# Substitutions in a nanobody against a Halobellus output domain protein

The target is a halobacterial output domain-containing protein from Halobellus.

Target sequence: MKERPEQAVYRYDWEDVPPSVAVVEALSDSTGRDSTDLPTLNDSIDPDALDALCSDSTNDREAVTVTFAYADHTVTVLGDGAVVLDRDRTAHRLDQ

Starting nanobody, numbered sequentially along the chain: QVQLQESGGGLVQAGGSLRLSCAASGSISSRNSGGWYRQAPGKEREFVATISYAGFARYADSVKGRFTISRDNAKNTVYLQMNSLKPEDTAVYYCAVSQYYSGKSASFYDYWGQGTQVTVSS

A model of the two together, with the target as the first chain:
């Protein structure tokens, strides 16, 4: 019987922490790996684009959802401050 | 049940130092974030510092460069080293812990200590 991948949900204040920084911190906290041992985020998503989409000061934050693969996880960043980490490599593999 | 045990408060002269400790025990994941807030008489509670499980720290502008937050994950304990203390730092200091939040919004912290008094005399 196979274990499901673990999901962790972290919360940040986009006024205080750029989403690109939050993603790296959330993965470091979740996995216990030092941030310098994680893959470079830019290889998976443009950090400036992620930050611009999620931390815009307009009222569109609640409508923004960005999902991408990074560091063996499916990462979902929500405009309301959530970073959702879903560990990849399940029976329902994503075509990447 | 989760218990936060604070220590290290007291009276100190301006320019002095204190180290606060907050030990968490009970049914709480060791993968938590800890923070410090303070409340002076007649004022709103304010953010001081927070540190994530992996050690990412954030500080209020008023304490940056003078205060250092740290943690010992094996002891599930968060520390606040307060140097160059000023009379304006006089407050009750509260420890706060959350499993998934390490930021400035007090409403996202799940557990709170009873507070420890810090008094800085001029």
């Amino acid at each position: 019987m196979k274990e499901r991948p673990e999901q962790a949900v972290y919360r940040y204040d986009w006024e205080d922490v750029p989403p690109s920084v939050a993603v790296v911190e959330a993965l470091s906290d979740s996995t216990g790996r030092d941030s310098t041992d994680l893959p470079t985020l830019n290889d998976s998503i443009d950090p400036d684009a992620l930050d611009a989409l999620c931390s815009d000061s307009t009222n569109d934050r609640e409508a923004v959802t960005v999902t991408f693969a990074y560091a063996d996880h499916t990462v979902t960043v929500l405009g309301d401050g959530a970073v959702v980490l879903d560990r990849d490599r399940t029976a329902h593999r994503l075509d990447q | 049940q989760v218990q936060l045990q604070e220590s290290g408060g007291g009276l100190v002269q301006a320019g002095g130092s204190l180290r606060l400790s907050c030990a968490a025990s009970g049914s709480i994941s060791s993968r938590n974030s800890g923070g410090w807030y303070r409340q002076a008489p007649g004022k709103e509670r304010e953010f001081v510092a927070t540190i994530s499980y992996a050690g990412f720290a954030r500080y209020a502008d008023s304490v940056k460069g003078r205060f250092t937050i740290s943690r010992d994950n094996a002891k599930n304990t968060v520390y606040l080293q307060m140097n160059s203390l000023k009379p304006e730092d006089t407050a009750v200091y509260y420890c706060a812990v959350s499993q998934y939040y390490s930021g400035k919004s007090a409403s996202f912290y799940d557990y709170w200590g009873q507070g420890t008094q810090v008094t800085v005399s001029s």

All structures and binding changes described here are computed predictions, not laboratory measurements.

## Step 1: F to Y at position 56

Here F to Y at position 56 is predicted to lower binding sharply. In the parent, this CDR2 ring rests against helical target residues E25 and S28, but the variant cannot be placed reliably. The added hydroxyl may crowd a closely fitted surface.

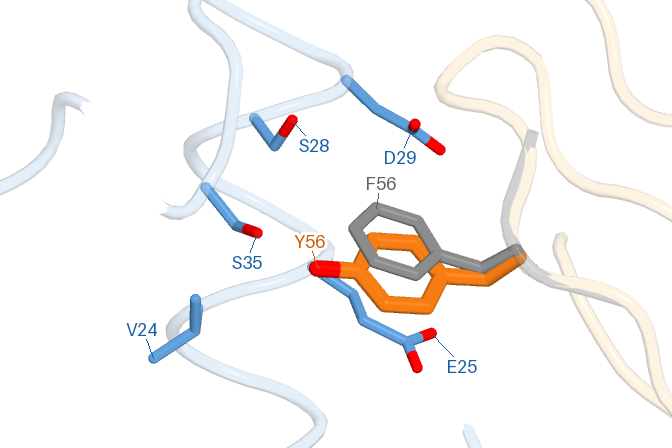
Position 56, F (gray) to Y (orange), near target E25, S28 and S35 (blue), with the variant laid onto the parent's pose. Here and below, any dashes link polar atoms that lie close in one sampled model; only those that persist from model to model count as bonds in the text.

## Step 2: A to G at position 54, R to F at 58, S to H at 105

If the binder takes on these three substitutions, its engagement with the target will likely be severely impaired. Parent A54 lies against target S28 and D29, R58 touches target V17 and forms a salt bridge with E25, and S105 in CDR3 only grazes target D13. No dependable pose emerges. Losing the methyl group at 54 or the charge at 58 could contribute, but neither is isolated.

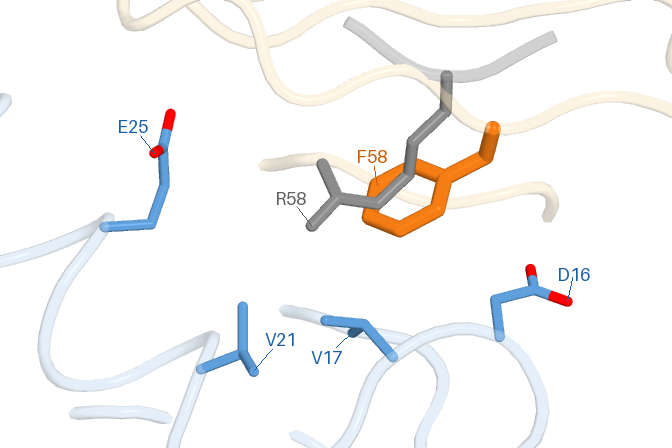
R to F at position 58, with target V17, V21 and E25.

## Step 3: K to T at position 104

The binder bearing K to T at position 104 is predicted to stick far worse than the parent. This CDR3 lysine lies along target D16, pairs with its charge and makes a backbone hydrogen bond to target D13. With threonine the pose is uncertain, perhaps because a short, neutral side chain serves this acidic loop poorly.

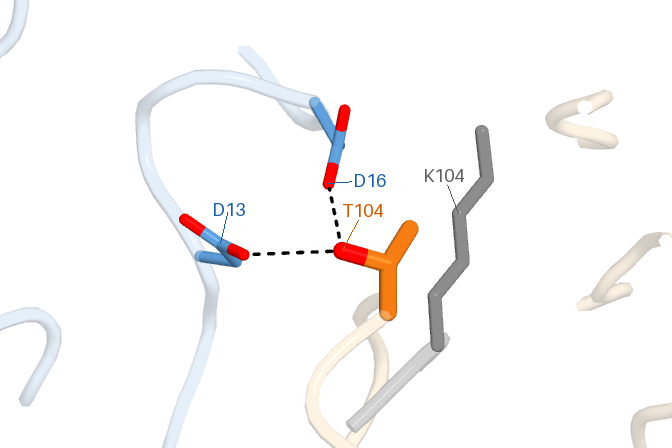
K to T at position 104, with target D13 and D16.

## Step 4: Y to F at position 53

Here Y to F at position 53 keeps predicted binding about steady, and the parent is retained. Binder Y53 in CDR2 leans on target D29, whereas F53 only brushes it. The hydroxyl appears dispensable.

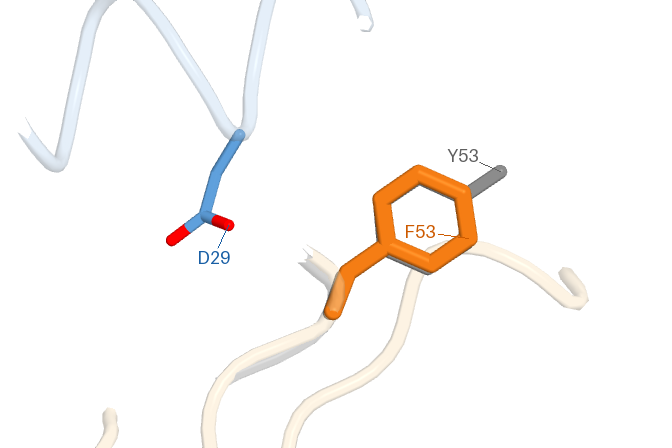
Y to F at position 53, with target D29.

## Step 5: Y to A at position 53, K to R at 104, S to D at 105

If the binder takes on this trio, its engagement will likely be greatly impaired. Alanine removes the ring beside target D29, arginine reshapes the partner of target D16, and aspartate adds negative charge near target D13. The model settles on no trustworthy arrangement, and the cause cannot be assigned to one substitution.

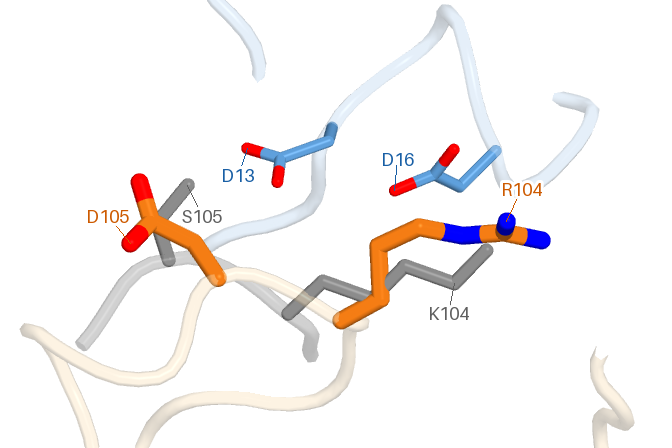
K to R at position 104 and S to D at 105, with target D13 and D16.

## Step 6: R to E at position 31, Y to K at 53, F to H at 108

The binder bearing these substitutions is expected to stick much worse than the parent. In CDR1, parent R31 hydrogen-bonds to the backbone of target D29 and S30, which a glutamate side chain is poorly equipped to reproduce. The ring at 53 is also lost, while F108 in CDR3 has no stable contact to lose. The variant's pose is unresolved, leaving the charge reversal a suspect only.

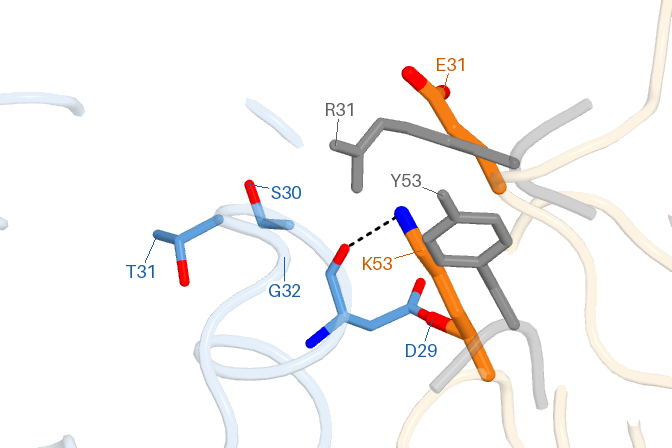
R to E at position 31 and Y to K at 53, with target D29, S30 and G32.

## Step 7: S to R at position 102

Here S to R at position 102 raises predicted binding, and the variant becomes the parent. The CDR3 serine hardly reaches target R11. Arginine lies against target strand residues Y10 and Y12, pairs backbone to backbone with R11 and forms a salt bridge with D29 on the helix. Binder Y100 also gains contact with target R11. The long, positive side chain seems to help by engaging strand and helix together.

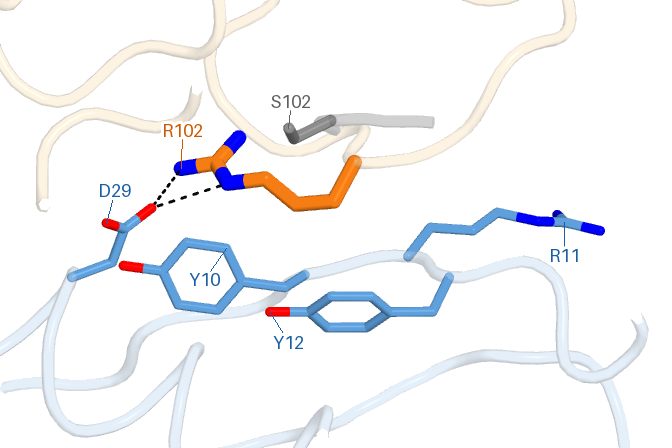
S to R at position 102, with target Y10, R11, Y12 and D29.

## Step 8: Y to F at position 53, Y to R at 100, S to D at 105

If the binder takes on these changes, its engagement will likely be strongly impaired. Positions 53 and 105 keep their contacts. In CDR3, R100 preserves the backbone hydrogen bond with target R11 but loses the tyrosine's packing against V9, Y10 and R11. Binder A54 and F56 also lose some helix contact. Position 100 is the likeliest cause, though it is not changed alone.

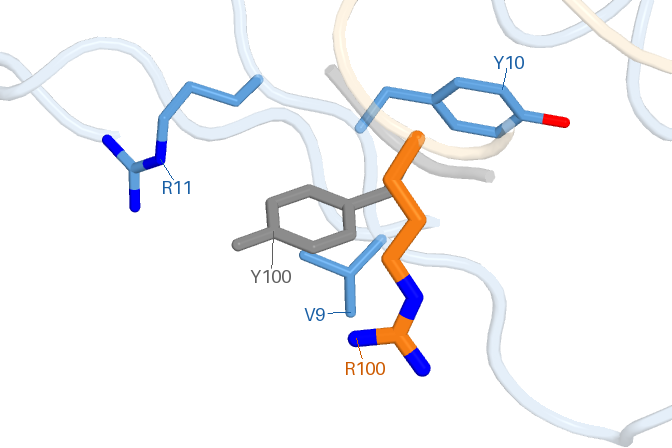
Y to R at position 100, with target V9, Y10 and R11.

## Step 9: Y to F at position 53, Y to R at 100, F to K at 108

The binder bearing this set is predicted to stick far less well than the parent. Binder K108 gains a salt bridge with target D13, where phenylalanine only skims R11. R100 touches and hydrogen-bonds to target Y10, but lacks the packing on V9 and R11. F53 loosens from target D29, and binder S52 loses its hydrogen bond to that residue. The new polar contacts apparently do not offset these losses.

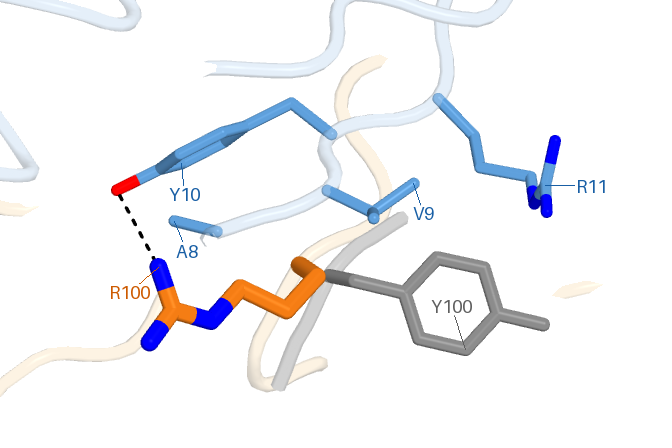
Y to R at position 100, with target A8, V9, Y10 and R11.

## Step 10: F to D at position 108

Here F to D at position 108 lowers predicted binding steeply and leaves the pose in doubt. The parent's faint contact with target R11 does not explain so large a change. Repulsion from nearby target D13 may contribute, as might an altered CDR3 shape.

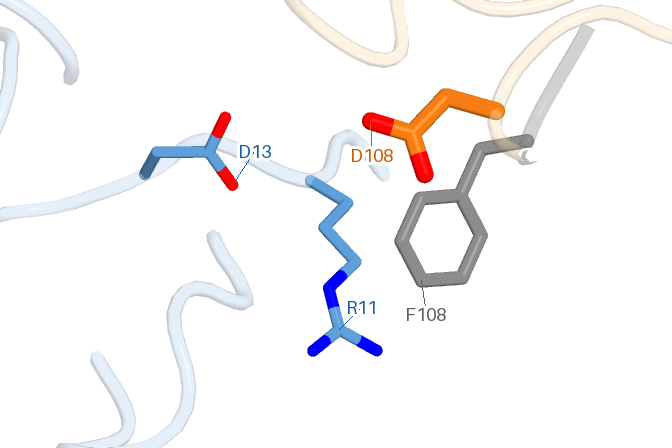
F to D at position 108, with target R11 and D13, the variant laid onto the parent's pose.

## Step 11: Y to F at position 53

If the binder takes on Y to F at position 53, now alongside R102, its engagement will likely be preserved. The ring still rests on target D29, although the backbone hydrogen bond to it is lost. The hydroxyl again seems unimportant, and the parent stays unchanged.

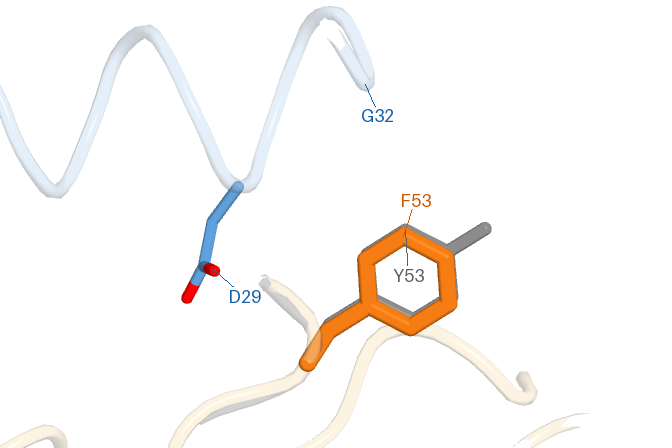
Y to F at position 53, with target D29 and G32.

## Step 12: F to I at position 56, R to L at 58, A to F at 106

The binder bearing these replacements is expected to stick much more weakly than the parent. Isoleucine replaces the flat ring that covers target E25, S28 and S35, and leucine cannot form a salt bridge with E25. Phenylalanine adds bulk at a CDR3 position without lasting target contact. No reliable complex is obtained, and the effects cannot be separated.

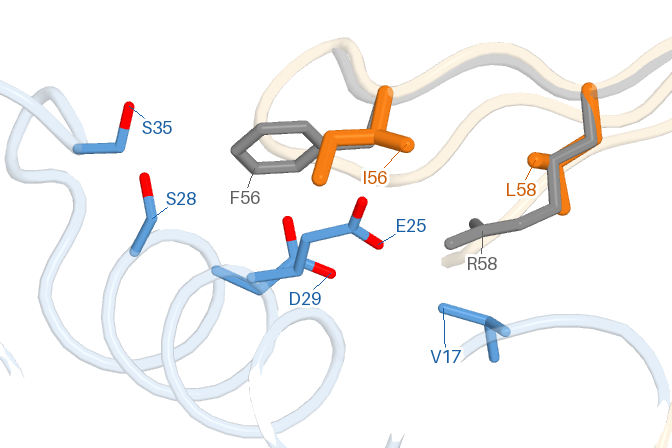
F to I at position 56 and R to L at 58, with target V17, E25, S28 and S35, the variant laid onto the parent's pose.

## Step 13: A to K at position 54

Here A to K at position 54 is predicted to weaken binding greatly. The alanine sits against target S28 and D29, with its backbone hydrogen-bonded to D29. The lysine variant has no convincing placement. Although its charge suits the acidic helix, there is probably too little room for it.

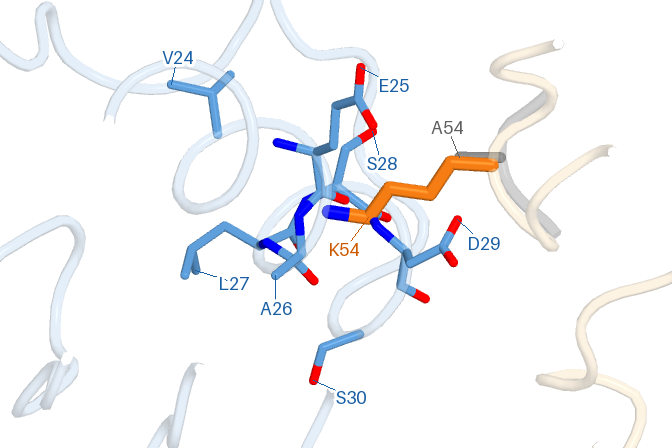
A to K at position 54, with target E25, S28 and D29, the variant laid onto the parent's pose.

## Step 14: R to Y at position 58, S to D at 105, F to D at 108

If the binder takes on this combination, its engagement will likely be impaired, though not drastically. Y58 keeps the contact with target V17 but trades the E25 salt bridge for a hydrogen bond, and neither aspartate holds a contact. Binder S52 and A54 lose contacts with target D29, and F56 with S28, while R31, S52 and Y53 gain others around the helix. The loss is milder than with D108 alone, which the contacts do not explain.

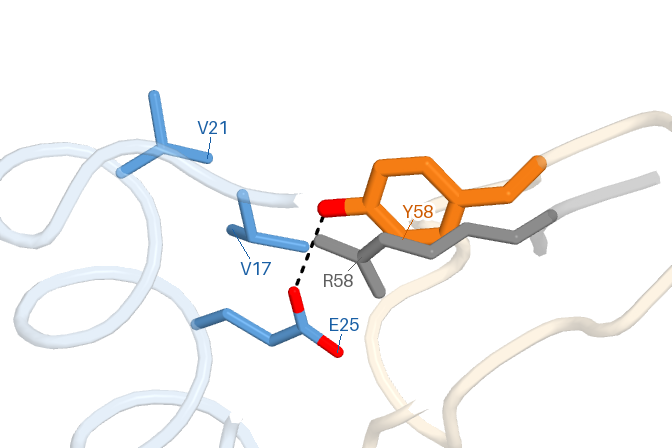
R to Y at position 58, with target V17, V21 and E25.

## Step 15: Y to W at position 101

The binder bearing Y to W at position 101 is predicted to stick far worse than the parent. This CDR3 tyrosine lies against target R11 and D13 and hydrogen-bonds to D13. Tryptophan is larger and lacks the hydroxyl, and either difference could explain why no clear pose is found.

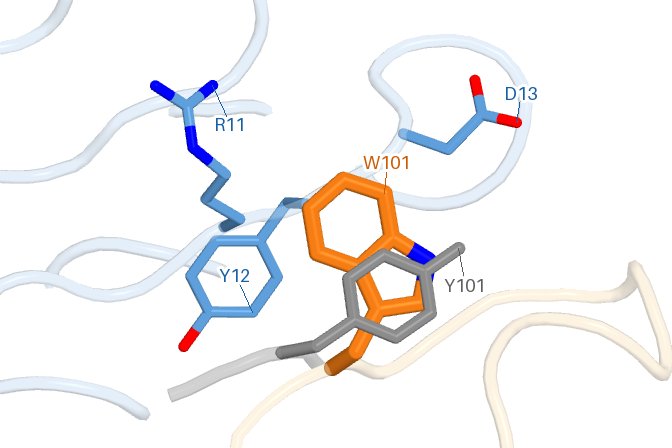
Y to W at position 101, with target R11, Y12 and D13.

## Step 16: A to S at position 54, F to Y at 56, K to R at 104

Here the three substitutions together lower predicted binding markedly, and the binder docks differently. S54 contacts target E25 instead of S28 and D29, while Y56 moves from E25, S28 and S35 to P18 and V21. R104 forms a salt bridge with target D16 but loses the backbone bond to D13. Step 1 makes Y56 a plausible cause.

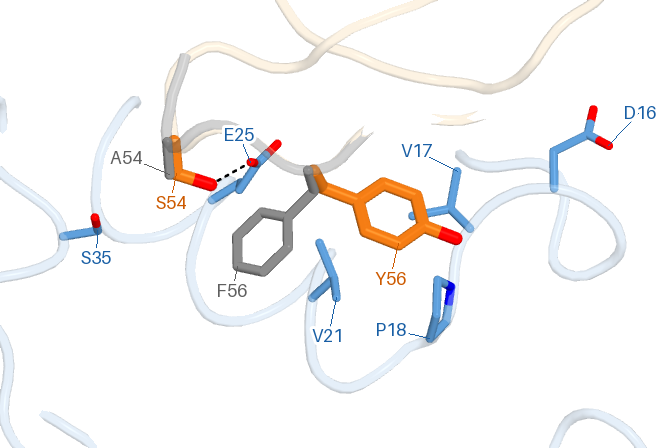
F to Y at position 56 and A to S at 54, with target P18, V21 and E25, the parent laid onto the new pose.

## Step 17: S to Y at position 52, Y to L at 100, F to N at 108

If the binder takes on these substitutions, its engagement will likely be heavily impaired. In CDR2, Y52 touches target E25 but gives up the serine's hydrogen bond to D29. L100 keeps target V9 and the backbone bond with R11, yet no longer packs against Y10 or R11. N108 gains a hydrogen bond to target R11, while R58 leaves target V17. Both the added bulk at 52 and the missing ring at 100 may matter.

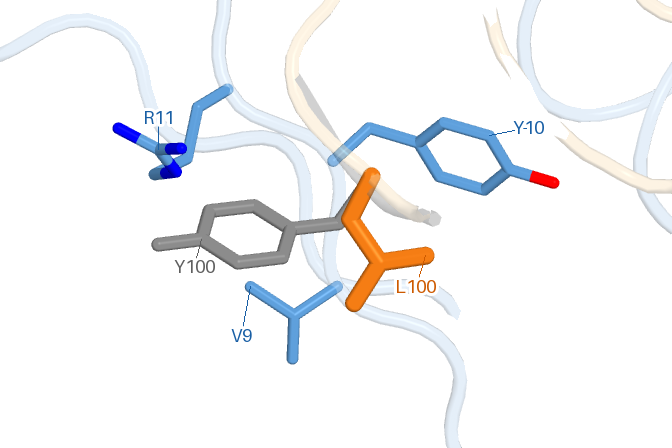
Y to L at position 100, with target V9, Y10 and R11.

## Step 18: Y to F at position 53, S to D at 105, F to K at 108

The binder bearing these three changes is predicted to stick better than the parent, and replaces it. F53 keeps its packing and backbone bond with target D29, D105 only grazes target D13, and K108 forms a salt bridge with D13. Binder Y100 loses its packing on target R11 but still covers V9 and Y10. The salt bridge is the likeliest benefit, although no variant isolates it. Steps 8 and 9 each contain two of these substitutions, which further implicates their shared R100.

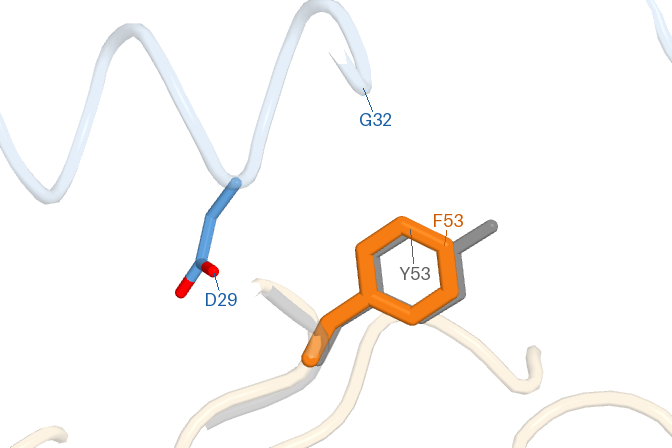
Y to F at position 53, with target D29 and G32.

## Final design and the target's preferences

The best design carries S to R at position 102, Y to F at 53, S to D at 105 and F to K at 108. It is predicted to bind far better than the starting nanobody, with moderate confidence in the modelled interface.

Final sequence: QVQLQESGGGLVQAGGSLRLSCAASGSISSRNSGGWYRQAPGKEREFVATISFAGFARYADSVKGRFTISRDNAKNTVYLQMNSLKPEDTAVYYCAVSQYYRGKDASKYDYWGQGTQVTVSS

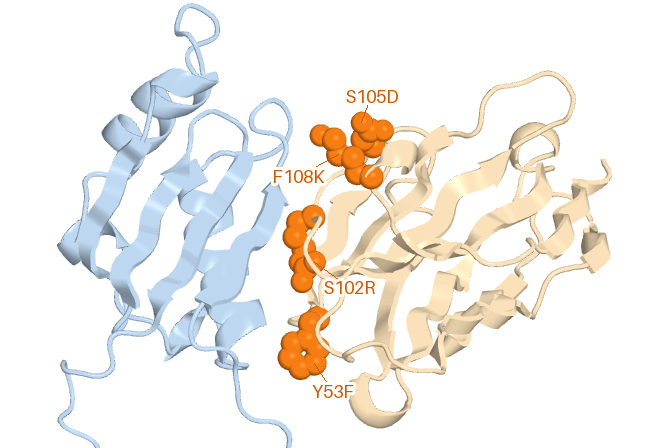
The final complex, with the target pale blue, the binder pale orange and side chains that differ from the start as orange spheres.

Against the target helix, the predictions favor a small alanine at binder position 54, phenylalanine at 56 and either tyrosine or phenylalanine at 53. The modelled interface also relies on hydrogen bonds from binder R31 and S52 around target D29 and on binder R58 pairing with target E25, although these residues are never varied alone.

Along the target strand and acidic loop, they favor tyrosines at binder positions 100 and 101 and long, positive side chains nearby. R102, which reaches target Y10, Y12 and D29, has the clearest support, followed by K104 beside target D16 and, less certainly, K108 beside target D13.

The predictions argue against lysine at 54, tyrosine at 56, tryptophan at 101, threonine at 104, aspartate at 108 and probably loss of the ring at 100. Positive charge appears useful where it reaches a target carboxylate without displacing close packing.